Recognition of a fungal YjgF-like protein by a nanobody

The site on this fungal YjgF-like protein poses a problem of mixed chemistry. The end of a helix, several loops and part of a strand place hydrophobic side chains beside charged and polar groups, and a binder must cover the former while compensating the latter for any water it displaces. All structures here are predicted, and every binding outcome is computed from them rather than measured.

The target sequence is: MSSITYQNLPGPVGDCLKPLYATTAKVPVSPTTSLIYITGHIGLDLATGSLVSETPEAEFEAIFKCLDAALKHAGAARGLAQSYRLTSYLVNAEDEKTMQEVFQRLVPGHTPTWCTVLVNAINVKGMRAEITAEGAAFE

The starting nanobody (VHH) is: QLQLVESGGGLVQAGGSMRLSCAASGSITGYVFGWHRQAPGKQRELVAAIYNDITSYDDSVKGRFTISRDNTKNTVYLQMNSLKVEDTAVYYCARIDEENRVWKYWGQGTQVTVSS

Structure prediction before any mutation:
């Protein structure tokens, strides 16, 4: 039986999680299918690891690019198009529409299951959101 | 304000050992520290990280490098054994900025050169 694989994204976004947790857990469920569980991501620029908060649009784009990269790195070659479940923690309800519009721009026509809840704050100062995702890899 | 000063680098023969030290100007307890390296013409890469007694290693150094700490001396160490020429790099100590989850505080670096 194949074991669960834990990986971190190469580069600053994955490195800042070490040593405490991984970017992804890849759980084999058959010889050709694995489920991918992704740690929560805030708005970090994928290349530099810098916080992105200038606008809600830019912040959500940064989050989704990190999730997309995490899925691809774990073997879901189409990235976010292979996500089936998103969970969002938002500070302001007004940002939910922006979040959904940014996702549709990045992954047109994809409608995964999605839970959004409001929270008092994200554990990194100044962030509007933290989002996790689950996806599937087919081999 | 946090200052990190690396020491212990130098020239070493392949197969040899070396210990790097990172002296912090403040407490290291409860903070995430890491050793990064940058070879000529390459991007900086994390090779080991530590939070209290929890450690993580890049696959290229597992079994050869050990990260450790001494809270009473505010010092983080990297013990490097079975050194290879490809370990040649400038080694940097860094600390995560807890508020922003990024490597923010960096030392000046110490050169490690492994000769064949």
């Amino acid at each position: 039986m194949s074991s669960i694989t834990y990986q971190n994204l190469p580069g600053p976004v994955g490195d800042c999680l070490k040593p405490l947790y991984a970017t992804t857990a890849k759980v084999p469920v058959s010889p050709t299918t694995s489920l991918i569980y992704i740690t929560g991501h805030i708005g970090l620029d994928l290349a530099t690891g810098s916080l992105v908060s200038e606008t809600p649009e830019a912040e959500f784009e940064a989050i989704f690019k990190c999730l997309d990269a995490a899925l691809k790195h774990a073997g879901a070659a189409r990235g976010l198009a292979q996500s089936y479940r998103l969970t969002s923690y938002l500070v302001n309800a007004e940002d939910e529409k922006t979040m959904q519009e940014v996702f549709q721009r990045l992954v047109p026509g994809h409608t995964p299951t999605w839970c959004t809840v409001l929270v008092n704050a994200i554990n990194v100062k100044g962030m509007r959101a933290e989002i996790t995702a689950e996806g599937a890899a087919f081999e | 304000q946090l200052q990190l000063v690396e020491s212990g680098g130098g020239l070493v023969q392949a197969g040899g050992s070396m210990r790097l030290s990172c002296a912090a100007s403040g407490s290291i307890t409860g903070y995430v520290f890491g050793w990064h390296r940058q070879a000529p013409g390459k991007q900086r890469e994390l090779v080991a990280a530590i939070y209290n007694d929890i450690t993580s290693y890049d696959d290229s150094v597992k079994g050869r490098f050990t990260i450790s700490r001494d809270n009473t001396k505010n010092t983080v160490y990297l013990q490097m054994n079975s050194l290879k020429v490809e370990d040649t790099a400038v080694y940097y100590c860094a600390r995560i900025d807890e508020e922003n989850r990024v490597w923010k505080y960096w030392g000046q670096g110490t050169q490690v050169t492994v000769s064949s």

Residues are numbered sequentially along each chain, not by an antibody scheme. In the starting model, the binder's Val32 in CDR1 and Ala49, Tyr51, Ile54 and Ser56 in CDR2 gather around target Pro19, while framework Leu46 lies against target Asp15 and Lys18. From CDR3, Ile96 and Trp103 meet the target helix at Cys16, and Asn100 and Arg101 reach target Leu51 and Val124, respectively.

1. Variant E99G on the binder has increased predicted affinity relative to the starting design. Glu99 in CDR3 grazes target Val124 and Lys125, and glycine is similarly marginal beside Asn123 and Val124. Elsewhere, binder Val32 replaces Ile54 against target Leu20, and binder Val102 replaces Asn100 against target Leu51. Removing the glutamate may let the interface settle differently, although the contacts identify no clear cause. The change is carried forward.

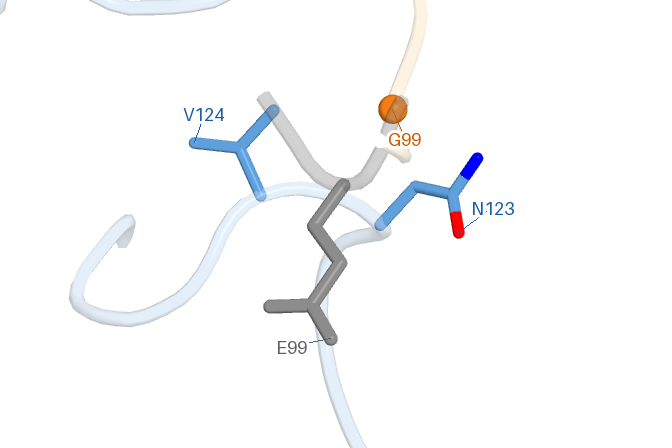
E99G near target Asn123 and Val124, with the old binder laid onto the new pose, the old side chain in gray, the new residue in orange and target residues in blue. Throughout, dashed lines are the polar contacts of just the one model drawn; the text follows the consensus of the predictions, so the two can differ.

2. T55V is, by prediction, a probable wash on this target. Threonine and valine at this CDR2 position both just brush target Pro19. The two are similar in shape, and exchanging a hydroxyl for a methyl group apparently matters little at the rim of the interface. The running best keeps Thr55.

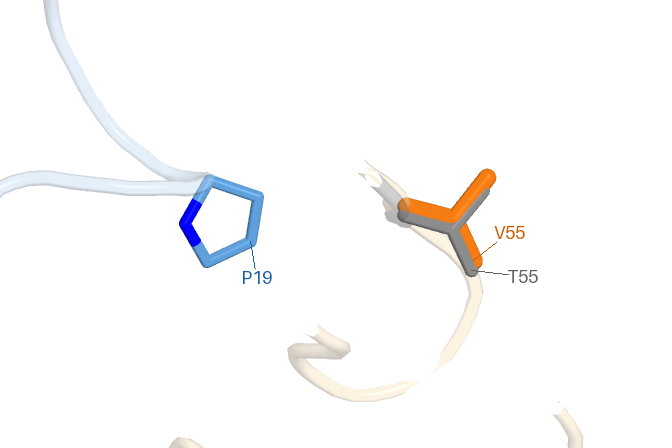
T55V beside target Pro19.

3. Should I96V be made, recognition of the target is expected to deteriorate. Ile96 in CDR3 rests against target Cys16, whereas valine, one carbon shorter, scarcely reaches it. The position seems to need enough length to span the gap to the helix, and the change is set aside.

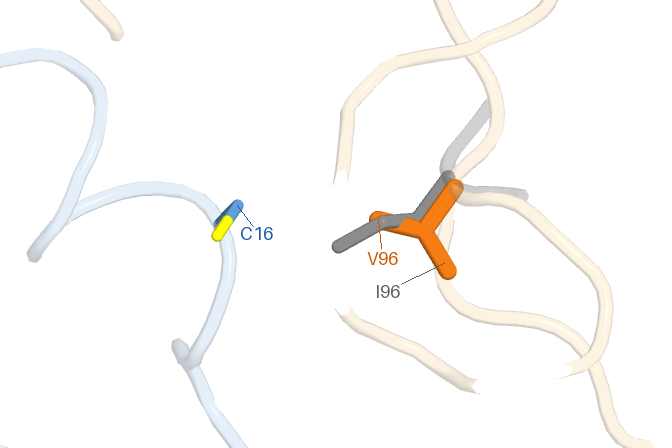
I96V beside target Cys16.

4. Against the target, the I96K form is predicted to perform far better than the running best. Lysine preserves the packing of isoleucine against target Cys16 and adds hydrogen bonds to the backbone of Cys16 and Lys18, although binder Val102 loses its contact with target Leu51. Where a helix ends, backbone carbonyls often lack partners, and an ammonium group on a slender, flexible chain is well suited to reach them. This probably accounts for the gain, and I96K joins E99G in the running best.

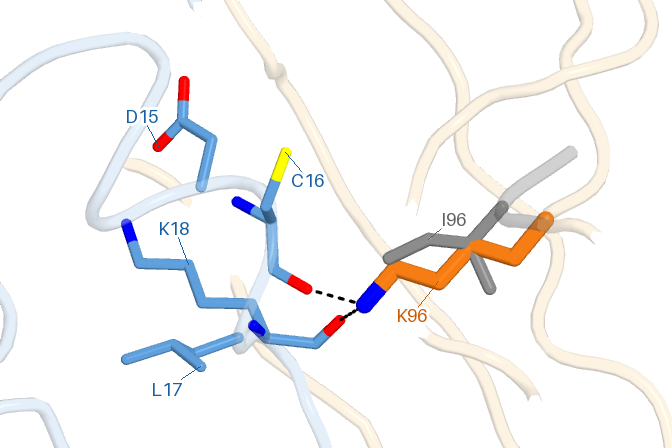
I96K with target Asp15, Cys16, Leu17 and Lys18.

5. On the matter of R101L, modelled binding suffers. In the running best, Arg101 of CDR3 lies against target Val124 and forms a salt bridge with target Glu130. Leucine contacts Val124 and Asn123 but cannot pair with the carboxylate, and the extra packing apparently does not repay that loss. Arg101 stays.

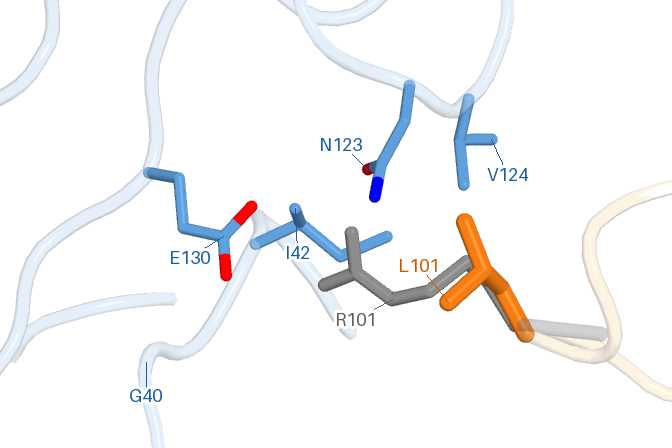
R101L with target Gly40, Ile42, Asn123, Val124 and Glu130.

6. Variant K96Y on the binder has greatly decreased predicted affinity relative to the running best. The tyrosine variant cannot be placed reliably on the target, so its contacts are unknown. A plausible reading is that a broad, rigid ring cannot reproduce the way lysine reaches the backbone of target Cys16 and Lys18. Lys96 is retained.

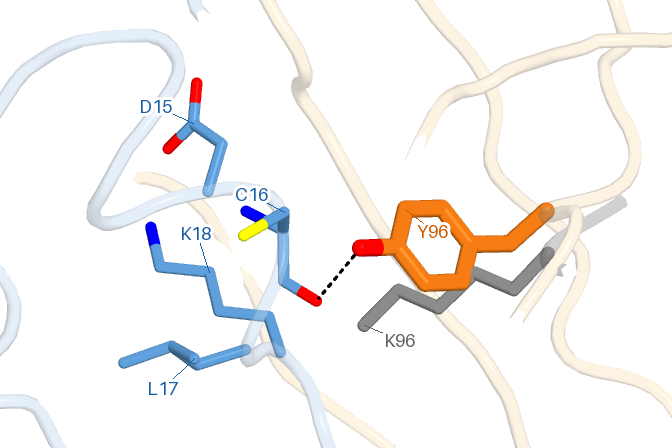
K96Y with target Asp15, Cys16, Leu17 and Lys18.

7. For T29I on this target, the computed outcome is a probable wash. Neither threonine nor isoleucine at this CDR1 position makes lasting contact with the target, so the added hydrophobic surface presumably has nothing to cover. The change is not kept.

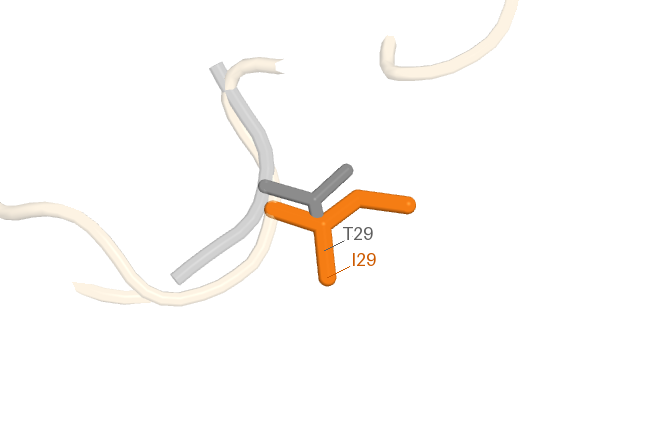
T29I, with no target residue close enough to be drawn.

8. Should W103Q be made, predicted recognition continues essentially unaltered. In the running best, Trp103 of CDR3 only skims target Asp15, Cys16 and Lys18, and glutamine finds no consistent partner. Binder Asn100 gains contact with target Leu20, while binder Lys96 loses its packing against Cys16. The indole appears dispensable in this setting, but its removal brings no advantage, and Trp103 remains.

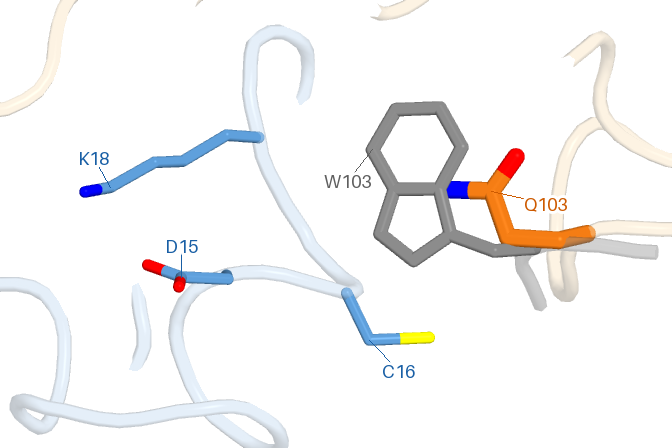
W103Q with target Asp15, Cys16 and Lys18.

9. Against the target, the V32I form is modelled on a par with the running best. Both side chains sit against target Pro19 and Leu20. There seems to be room for another carbon, but it reaches no new partner, and Val32 is kept.

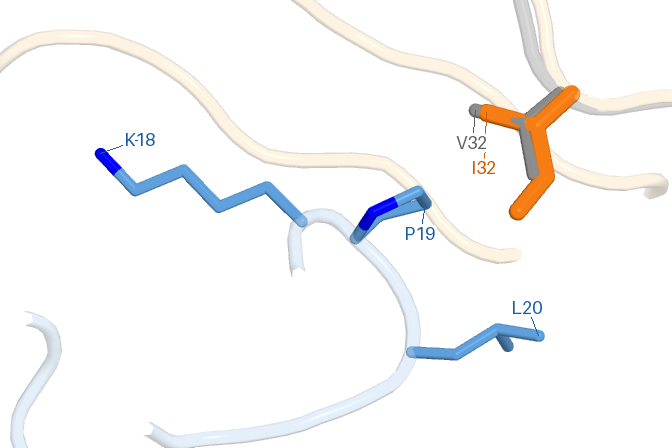
V32I with target Lys18, Pro19 and Leu20.

10. As for G99Q, predicted binding is largely unaffected. Glutamine settles against target Asn123, which glycine hardly meets. Since a side chain as large as glutamate does as well as glycine, the gain in round 1 may owe more to removing the negative charge than to small size or flexibility. Gly99 stays.

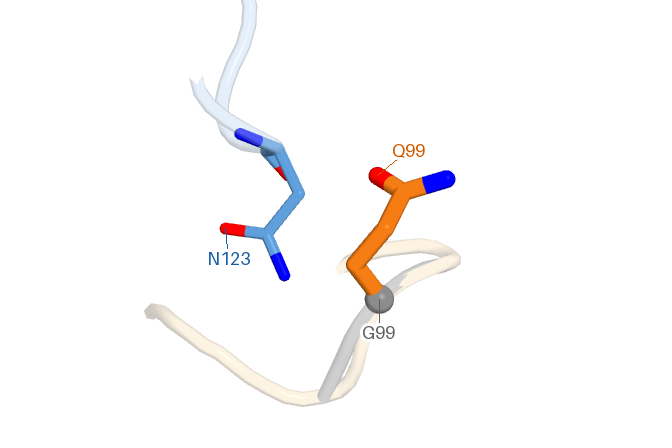
G99Q beside target Asn123.

11. Variant R101S on the binder has decreased computed affinity relative to the running best. Serine forms a hydrogen bond to target Asn123, but gives up both the packing against Val124 and the salt bridge to Glu130. A short polar group seems a poor exchange for a side chain that does both jobs, and Arg101 is retained.

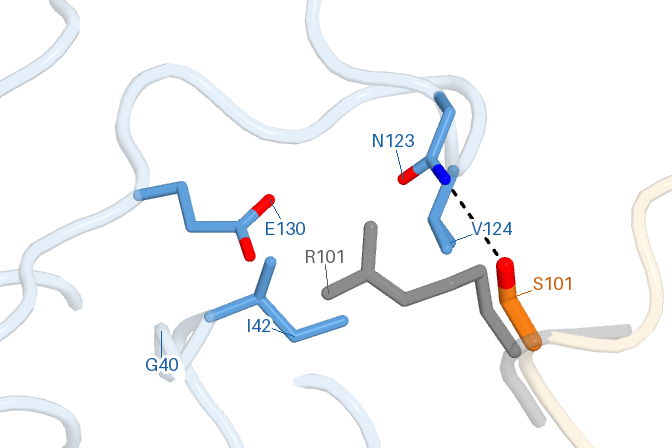
R101S with target Gly40, Ile42, Asn123, Val124 and Glu130.

12. A49V is, by prediction, a probable impairment on this target. Like alanine, valine at this CDR2 position contacts target Lys18 and Pro19, but binder Ser56 now loses its hold on Pro19. The branched side chain may prop the target loop away from the neighboring binder surface. The running best keeps Ala49.

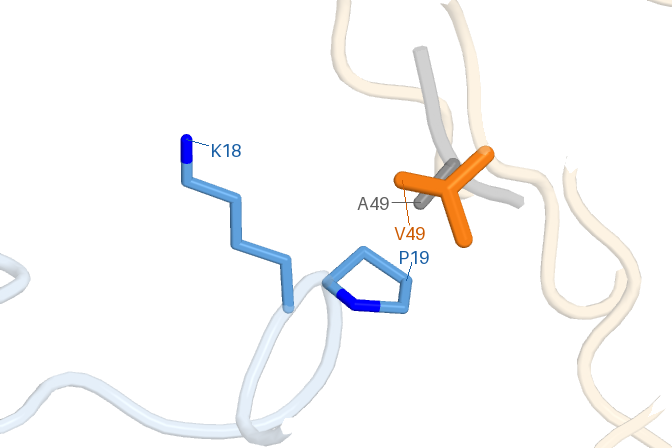
A49V with target Lys18 and Pro19.

13. Should R101W be made, recognition is predicted to deteriorate. Tryptophan keeps the contact with target Val124 and extends to Leu17 and Ile42, but the salt bridge to Glu130 is gone. Aliphatic, small polar and aromatic replacements all fall short, which points to the charge pair as the missing element. Arg101 remains.

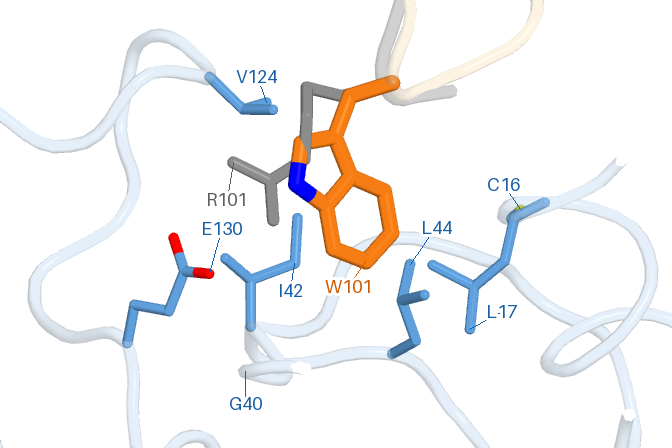
R101W with target residues including Leu17, Ile42, Val124 and Glu130.

14. Against the target, the V32T form is expected to perform on a par with the running best. Valine lies against target Pro19 and Leu20, whereas threonine makes only glancing contact with Lys18 and Pro19. The contacts do not explain why this looser fit carries no evident cost. Val32 stays.

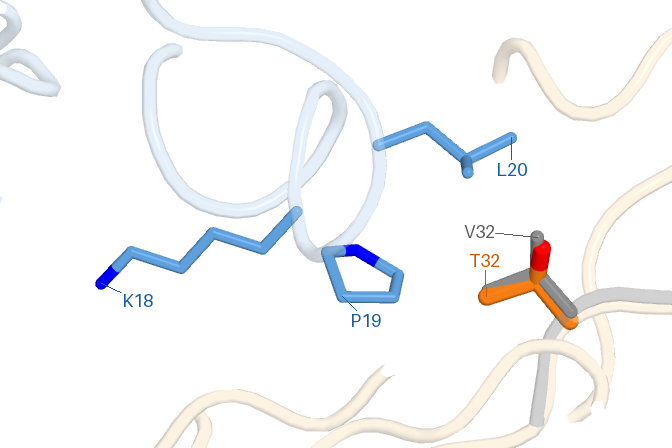
V32T with target Lys18, Pro19 and Leu20.

15. On the matter of A49R, modelled binding suffers severely. Arginine still contacts target Pro19 and forms a hydrogen bond to the backbone of Lys18, but the nanobody moves on the target. Binder Val32 parts from Pro19 and Leu20, and binder Leu46 from Lys18. New contacts, from binder Gln43, Arg101 and Val102 to target Pro10, Asn123 and Leu44 respectively, do not compensate. As with valine, the likely cause is excess bulk at a point of close approach, and the change is set aside.

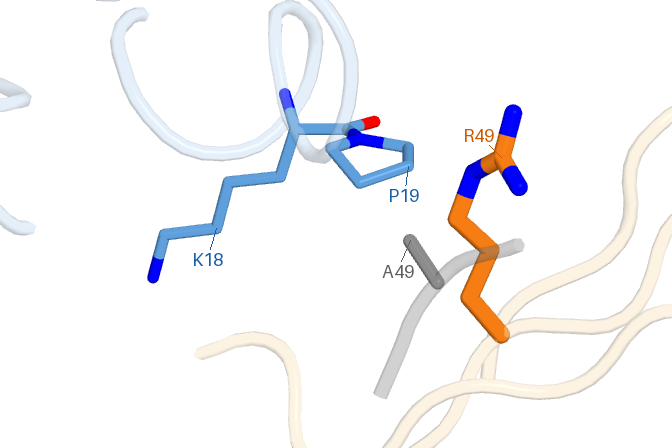
A49R with target Lys18 and Pro19.

The best design overall is E99G/I96K, from round 4. It is predicted to bind far better than the start, and its interface is modelled with moderate confidence.

Its sequence is: QLQLVESGGGLVQAGGSMRLSCAASGSITGYVFGWHRQAPGKQRELVAAIYNDITSYDDSVKGRFTISRDNTKNTVYLQMNSLKVEDTAVYYCARKDEGNRVWKYWGQGTQVTVSS

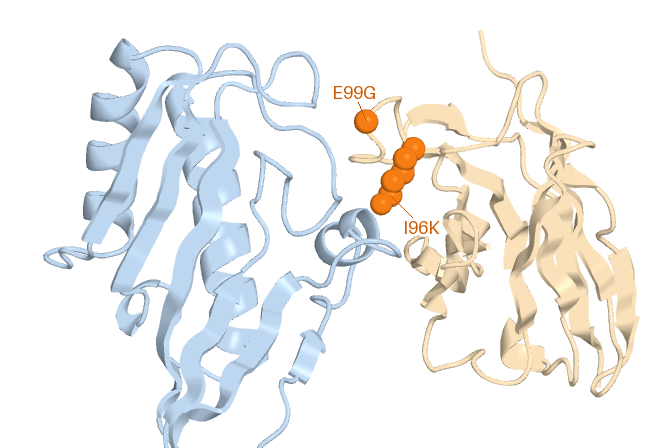
The whole final complex, with the target in pale blue, the binder in pale orange and the changes E99G/I96K as orange spheres.

The predictions favor a binder with two positively charged CDR3 residues, each with its own partner. Position 96 is best served by lysine, which reaches the target backbone at Cys16 and Lys18. Position 101 is best served by arginine, which lies against target Val124 and pairs with Glu130. Around target Lys18, Pro19 and Leu20, the models favor a close-fitting binder surface with a small alanine at 49, surrounded by Val32, Leu46, Tyr51, Ile54 and Ser56, of which only Val32 is varied here.

At binder position 99, a neutral residue is preferred to glutamate, while positions 29, 32, 55 and 103 tolerate the changes tried without gaining from them. The predictions argue against enlarging Ala49, placing a short side chain or an aromatic ring at 96, and trading the salt bridge at 101 for extra packing or a neutral hydrogen bond.